Client: The target is a pseudouridine synthase from an uncultured Winogradskyella species, possibly just one domain: MIKSQYYKIYKPYGYLSQFINHQNKRRNKKLLSELFDLSKDVMAVGRLDEKSEGLLLLTTDGKFSNHITSSNFEKEYHVMVDGIITPEIIEELKTGVEISVEGKPYKTKACKAEILEDTSHISERFVRDERHGITTWLSITLTEGKFRQVRKMTAKVGLPTLRLVRVRIGDYKLDRMKPGEILPISY

The starting design is a 66-residue minibinder: DILDPITDPKDRAYARYLVDKGKEAYAAGELSDEDFEDLHDRVFAYRVRGGDDSLTFEELVAEIKQ

Predicted complex (target, then binder):
């Protein structure tokens, strides 16, 4: 009997949330198999976009995967945006904003959001657009996950996302992990 | 519609221009799916924020692809 395996990783910027290339495209796509030598039964739980970073869970257990992806667990993101975040903008994000999902308007649910002043836990990465100068960080916690939702929300309020780091899924936390790290977790 | 919140006619026209250029580049295989989505988000955000922050299409693509 194969024992179930459970991990958390820090998915680096630029990696797909998959271990093999399903589309037979350019070999220059970066895959999780380049970072981790795990049994071939290990798969990602949900996904992060290629240009997103942070917490991604891995498992061999389909029940765990379904539990995480089908539940309304909180997902917390730390987000660098182009521009200055004001308390008024935070309130707009918290109460919900209208975004486009699959070409249709969608009002986001109420969520938690706050200006993030301490970013010492986040690894540095070059992202600066020299023209704008100022970037700021926020924390936003969602219980829903529409396609590119955080990016669309910040864009709606005039502050495009430059970095998107998922730091928590329910009780699973990124903590102070560095890009490319992997740790076992309990289920 | 991504452009509905843009009230200034000149800003809306420029946003339309950038979106149309993005569609052409995407159809030509010059933008990935994610780059194309990022382009739309940035065009919307910068036009909502105001005119002096406008980037050219080439500047937007360069920033997105880094």
């Amino acid at each position: 009997m194969i024992k179930s395996q459970y991990y958390k990783i820090y998915k680096p910027y630029g990696y797909l949330s998959q271990f093999i290339n399903h589309q037979n495209k350019r070999r220059n796509k970066k895959l999780l198999s380049e970072l981790f030598d795990l049994s071939k039964d290990v798969m990602a739980v949900g996904r992060l976009d290629e240009k997103s970073e942070g917490l991604l869970l891995l498992t061999t257990d389909g029940k765990f995967s379904n539990h995480i992806t089908s539940s309304n667990f909180e997902k917390e993101y730390h987000v660098m945006v182009d521009g200055i975040i004001t308390p008024e903008i935070i309130e707009e994000l918290k109460t919900g904003v209208e975004i486009s999902v699959e070409g249709k308007p969608y009002k986001t649910k109420a969520c938690k959001a706050e200006i993030l002043e301490d970013t010492s836990h986040i690894s540095e990465r070059f992202v600066r657009d020299e023209r704008h100068g100022i970037t700021t960080w926020l924390s936003i916690t969602l219980t829903e996950g529409k396609f590119r939702q955080v990016r669309k929300m910040t864009a709606k309020v005039g502050l495009p996302t430059l970095r998107l780091v998922r730091v928590r899924i329910g009780d699973y936390k990124l903590d102070r992990m560095k890009p490319g790290e992997i740790l076992p977790i309990s289920y | 519609d991504i452009l509905d919140p843009i009230t200034d006619p000149k800003d809306r026209a420029y946003a339309r221009y950038l979106v149309d250029k993005g569609k052409e580049a995407y159809a030509a295989g010059e933008l990935s799916d994610e780059d194309f989505e990022d382009l739309h988000d940035r065009v919307f955000a910068y036009r909502v924020r105001g005119g002096d922050d406008s980037l050219t299409f080439e500047e937007l693509v360069a920033e997105i692809k880094q």

Where do they meet?

Consultant: Mostly along the binder's second helix. It lies across the target's helical Ala155 and Lys156 and loop residues Gly158 and Pro160, flanked by the target's Lys51, Arg148 and Asp82. All structures and binding effects here are computed, and none is measured.

Client: What about A45K + Q66N? Binder Ala45, in helix 2, rests against target Ala155, Gly158 and Pro160, while terminal Gln66 grazes target Tyr13, Phe126 and Val127.

Consultant: The variant scores far below the starting design, with no reliable placement on the target. Lysine may be too long for that snug spot, though the two edits can't be separated.

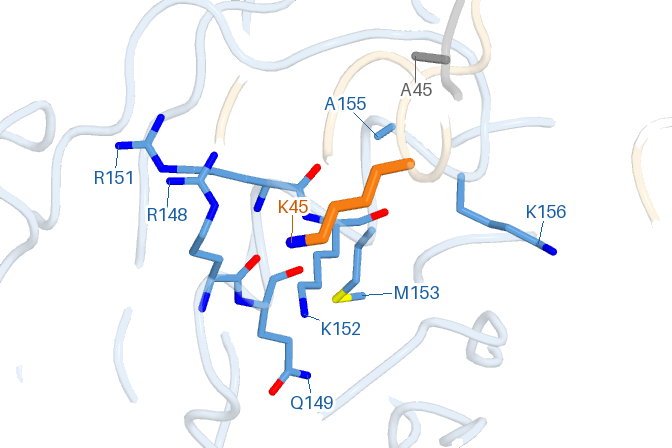
A45K overlaid on the starting pose near target Ala155 and Lys156, with old side chains gray, new ones orange and target residues blue. Throughout, dashed lines are the polar contacts of just the one model drawn; the discussion ignores those that don't recur across predictions.

Client: And I64Y? Binder Ile64, in helix 3, hydrogen-bonds through its backbone to target Lys51.

Consultant: That is a large predicted loss, and the binding pose becomes uncertain. Tyrosine has the same backbone, so perhaps its ring disturbs how the helix sits.

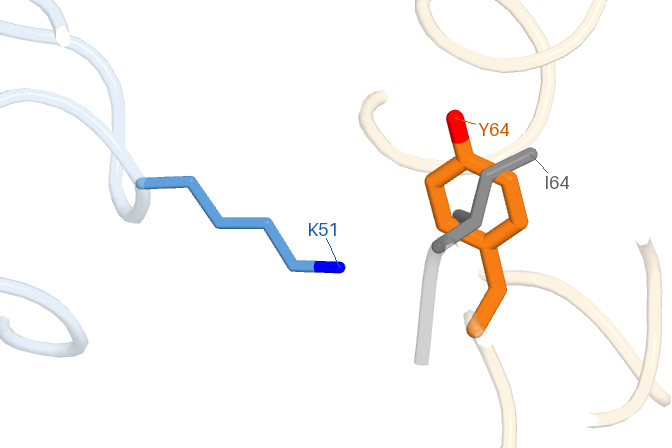
I64Y overlaid on the starting pose beside target Lys51.

Client: Binder Asp38, in helix 2, only brushes target Arg148. What does D38V do?

Consultant: It makes a poorer predicted binder, without a dependable pose. Valine removes a negative charge near that arginine, which could matter even with little direct contact.

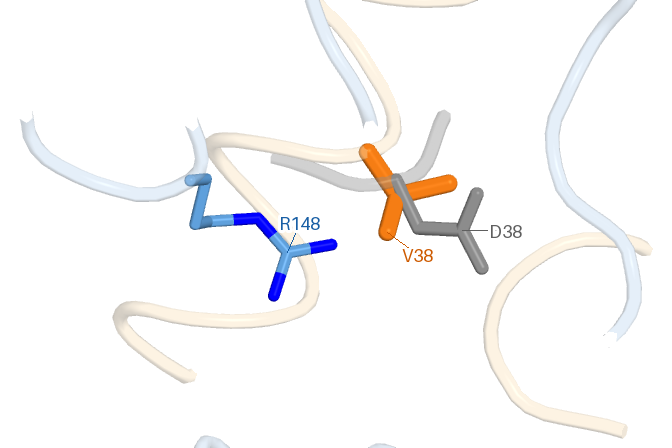
D38V beside target Arg148.

Client: How about D38N, at that same lightly touching aspartate?

Consultant: It is predicted to be very harmful, again leaving the pose unresolved. Asparagine keeps roughly the shape but drops the charge, so both substitutions suggest that the charge matters.

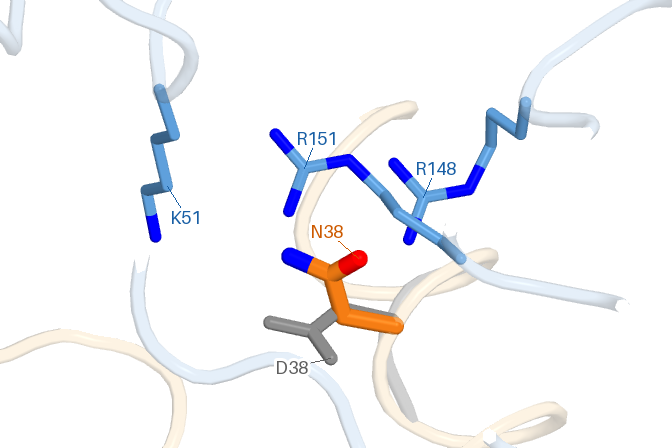
D38N overlaid on the starting pose near target Lys51, Arg148 and Arg151.

Client: Next is E34R. Binder Glu34, in helix 2, sits near the target's acidic Asp49 and Glu50, hydrogen-bonds to the backbone of Glu50 and Lys51, and leans on Lys51.

Consultant: It scores far below the incumbent, still the starting design, and finds no convincing pose. Despite its acidic neighbours, glutamate probably earns its place by accepting backbone hydrogen bonds, which arginine's side chain cannot do.

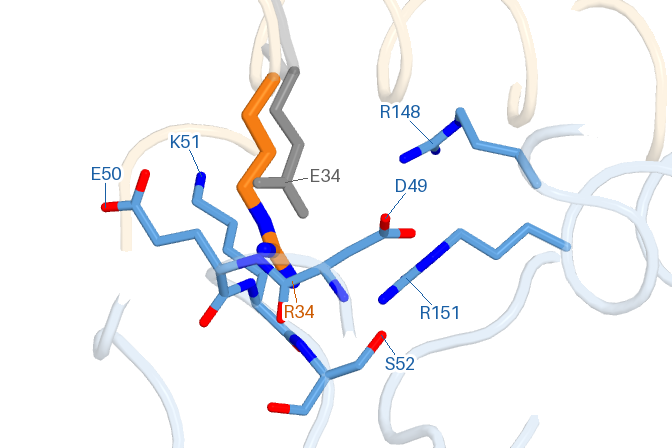
E34R overlaid on the starting pose near target Asp49, Glu50 and Lys51.

Client: What of A45M + R49Q? Binder Ala45 meets the patch around target Gly158. One turn along, Arg49 salt-bridges target Asp82, lies against Gly158 and hydrogen-bonds to both backbones.

Consultant: A large predicted loss follows, with no trustworthy placement. Methionine may crowd the patch, and glutamine cannot form the salt bridge. Either could be responsible.

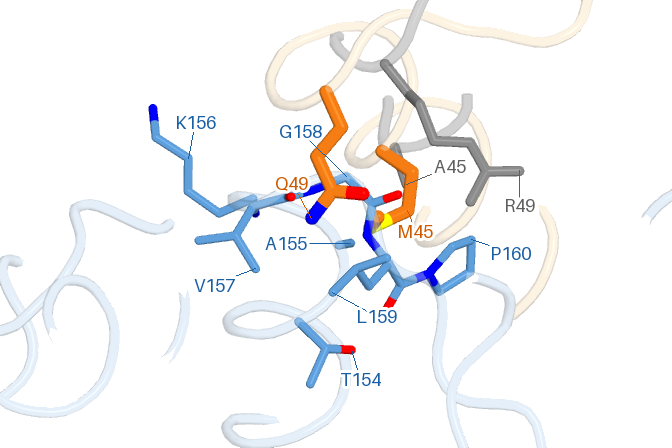
A45M + R49Q overlaid on the starting pose near target Ala155, Gly158 and Pro160.

Client: And R42H + L55F? Binder Arg42, in helix 2, lies against target Pro160, and loop residue Leu55 skims target His132.

Consultant: This is a poorer predicted binder whose pose is uncertain. Histidine might cover the proline less well, or phenylalanine might disturb the binder's loop.

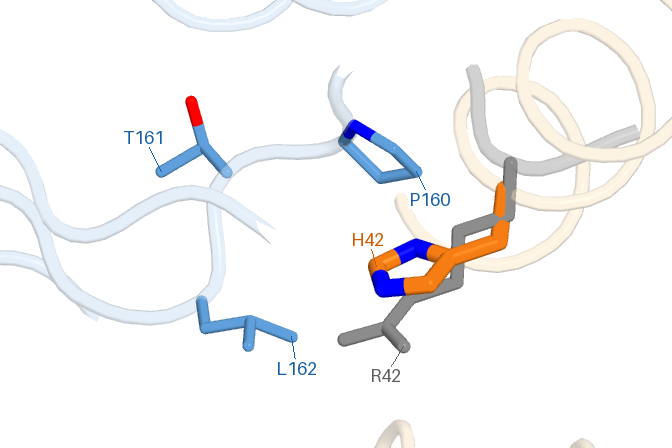
R42H near target Pro160, Thr161 and Leu162.

Client: Take A45L + Q66K. Binder Ala45 nestles against target Ala155, Gly158 and Pro160, and Gln66 has its faint contacts around target Phe126.

Consultant: The pair is predicted to be very harmful, with no settled pose. Leucine is hydrophobic, but it too may need more room than position 45 offers. Lys66 could also contribute.

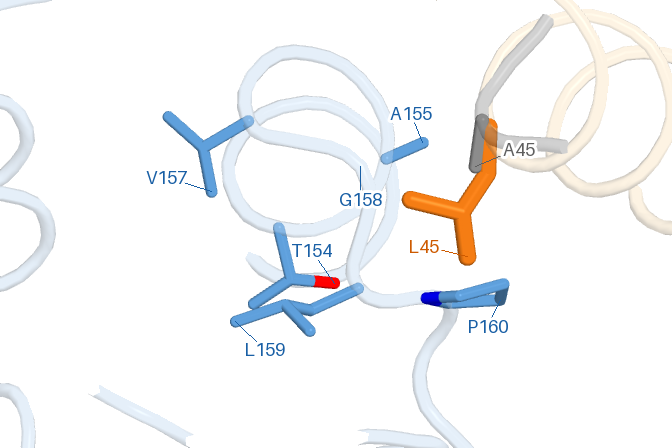
A45L overlaid on the starting pose near target Ala155, Gly158 and Pro160.

Client: What about F44Y + Q66V? Binder Phe44, in helix 2, rests on target Ala155 and Lys156, and Gln66 grazes target Tyr13, Phe126 and Val127.

Consultant: It scores above the starting design and becomes the incumbent. Tyr44 only brushes Ala155 here, while Val66 sits against Phe126 and Val127. Valine plausibly suits that nonpolar pair better than glutamine, but neither edit is assessed alone.

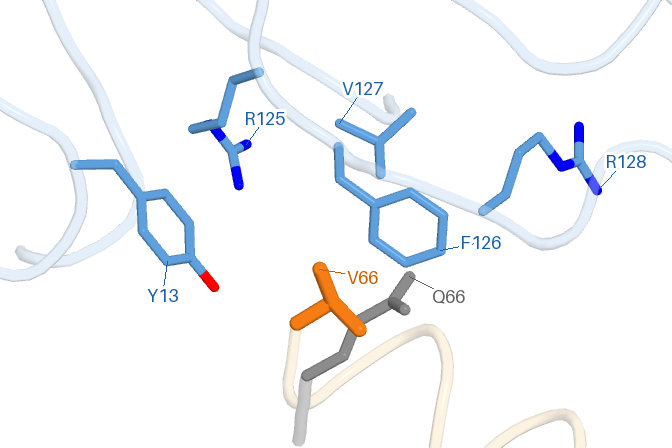
Q66V near target Tyr13, Phe126 and Val127.

Client: Then R42F + D53T? Binder Arg42 contacts target Pro160, while loop residue Asp53 has no lasting target contact.

Consultant: That brings a predicted gain, and both edits stay. Phe42 reaches target Leu162 as well as Pro160, and Thr53 stays clear. Binder Glu34 now touches target Asp49, while Val66 loses Phe126 but gains a backbone hydrogen bond to target Arg125. A nonpolar ring covering proline and leucine is a likely explanation, though Thr53 may share the credit.

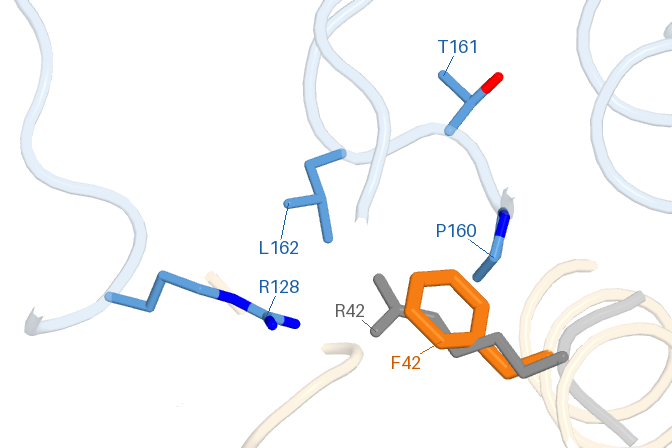
R42F near target Pro160 and Leu162.

Client: Binder Asp20, in helix 1, makes no consistent target contact. How does D20E fare?

Consultant: It scores below the incumbent. Glu20 makes none either, so the contacts don't explain the drop.

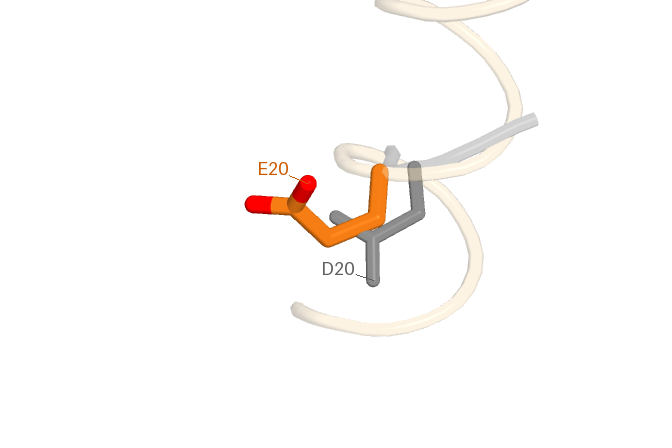
D20E, with no target residue close enough to draw.

Client: And K65F? Binder Lys65, in helix 3, just grazes target Tyr13.

Consultant: It is a much better predicted binder and takes over as incumbent. Yet Phe65 has no steady hold on the target. Binder Arg49 now lies against target Asp82, and binder Asp11 approaches that same acid. Three binder–target contacts disappear: Glu34 with Asp49, the Glu63–Arg128 salt bridge and the Ile64–Lys51 hydrogen bond. The effect may be indirect, through the binder's own packing or orientation.

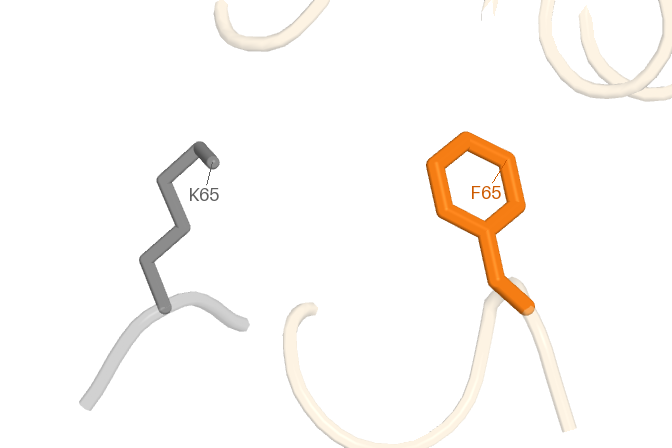
K65F, with the old binder overlaid on the new pose and no target residue close enough to draw.

Client: What does D8N do? Binder Asp8 is in a loop, without regular target contact.

Consultant: It is predicted to be harmless but no real help, so Asp8 stays. Asn8 also keeps off the target, and this charge seems to matter little.

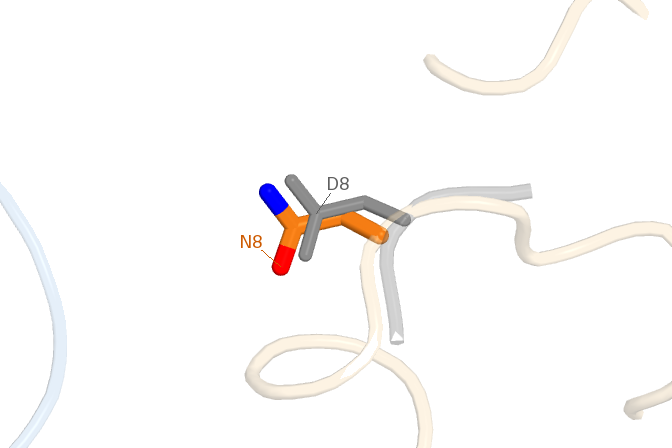
D8N, with no target residue close enough to draw.

Client: Consider F42Y + A45V. Binder Phe42 covers target Pro160 and Leu162, and Ala45 meets target Ala155, Gly158 and Pro160.

Consultant: The variant falls far below the incumbent in the predictions and lacks a reliable pose. Branched valine may crowd the contact, or tyrosine's hydroxyl may suit the nonpolar patch badly.

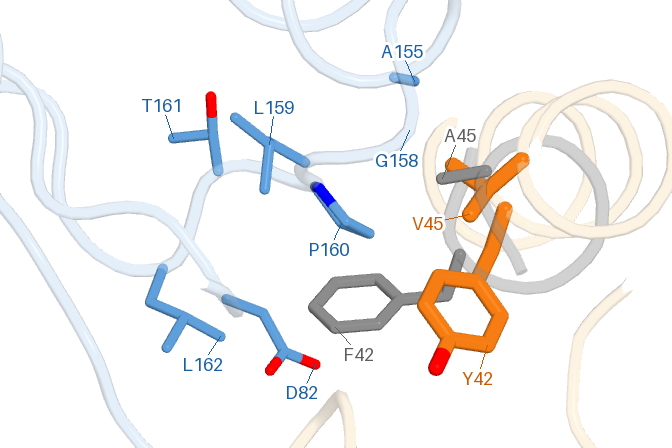
F42Y + A45V near target Ala155, Gly158, Pro160 and Leu162.

Client: How about E37H + F42W? Binder Glu37, in helix 2, leans on target Arg148, and Phe42 on target Pro160 and Leu162.

Consultant: Together they give a large predicted loss and no clear placement. Tryptophan could be too bulky, but this pair alone cannot assign the cause.

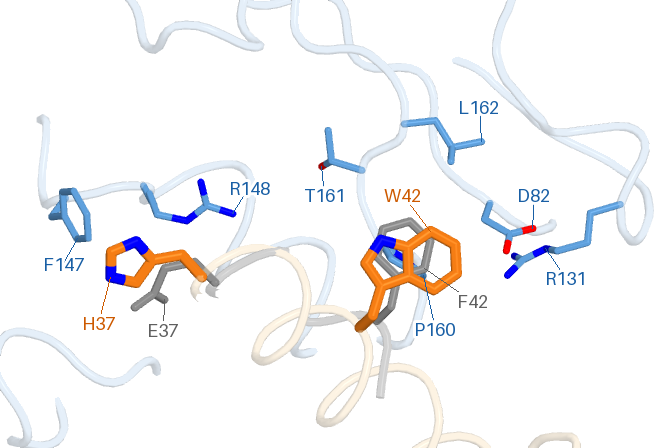
E37H + F42W near target Phe147, Arg148, Pro160 and Leu162.

Client: And E37H by itself, replacing that glutamate against target Arg148?

Consultant: It is predicted to be helpful and joins the incumbent. His37 keeps Arg148 and adds target Phe147, probably because a ring packs well against both flat groups. That points to Trp42 as the trouble in the previous pair.

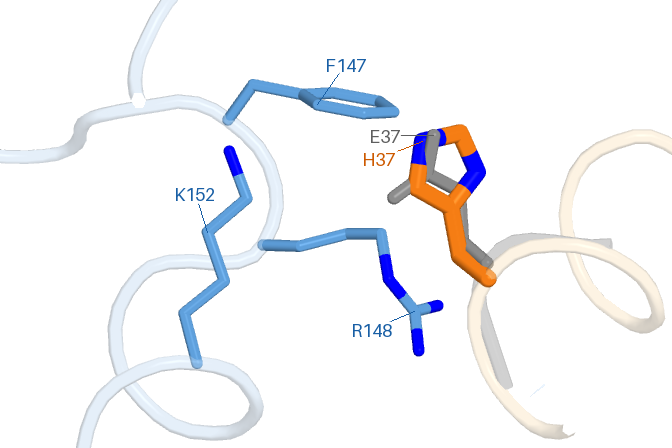
E37H near target Phe147, Arg148 and Lys152.

Client: What about A45M alone? Binder Ala45 still touches target Ala155, Gly158 and Pro160.

Consultant: It is a far poorer predicted binder, with its pose in doubt. Methionine is enough by itself to cause a loss, supporting the inference that larger side chains prop the helix off the target.

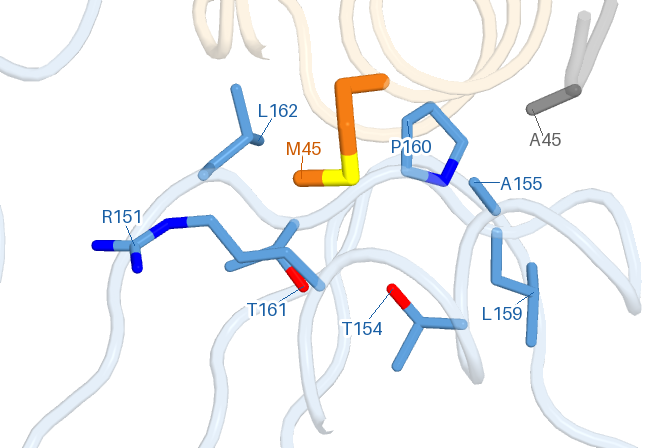
A45M overlaid on the incumbent's pose near target Ala155, Leu159 and Pro160.

Client: Which design comes out best overall?

Consultant: The one carrying E37H + R42F + F44Y + D53T + K65F + Q66V. It scores far above the start, with a confidently predicted interface. Its sequence is: DILDPITDPKDRAYARYLVDKGKEAYAAGELSDEDFHDLHDFVYAYRVRGGDTSLTFEELVAEIFV

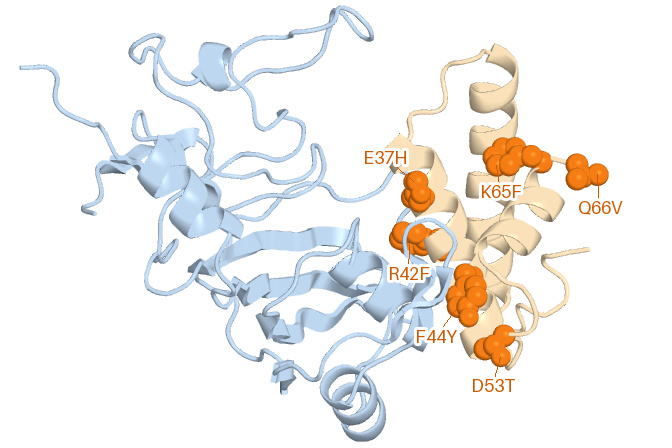
The final complex, with the target pale blue, the binder pale orange and side chains that differ from the start as orange spheres.

Client: So what does this target want from a binder?

Consultant: The predictions favor an interface carried by helix 2, with tiny Ala45 against target Ala155, Gly158 and Pro160. Around it go rings: Phe42 on target Pro160 and Leu162, His37 on Phe147 and Arg148, and Tyr44, which in the final model touches Ala155 and hydrogen-bonds to Lys156.

Polar contacts flank that centre. Binder Glu34 bonds to the target backbone at Glu50 and Lys51, Asp35 pairs with Lys51, and Asp38 and Asp41 pair with Arg148. At the other end, binder Tyr46 and Arg49 hold target Asp82, although Asp35, Asp41 and Tyr46 are never varied, nor Arg49 alone. Phe65 is also favored, for reasons the contacts leave open.

The predictions argue against enlarging position 45, neutralizing Asp38, putting arginine at 34, tryptophan at 42 or tyrosine at 64, and assuming that a position away from the target, such as 20, is free to change.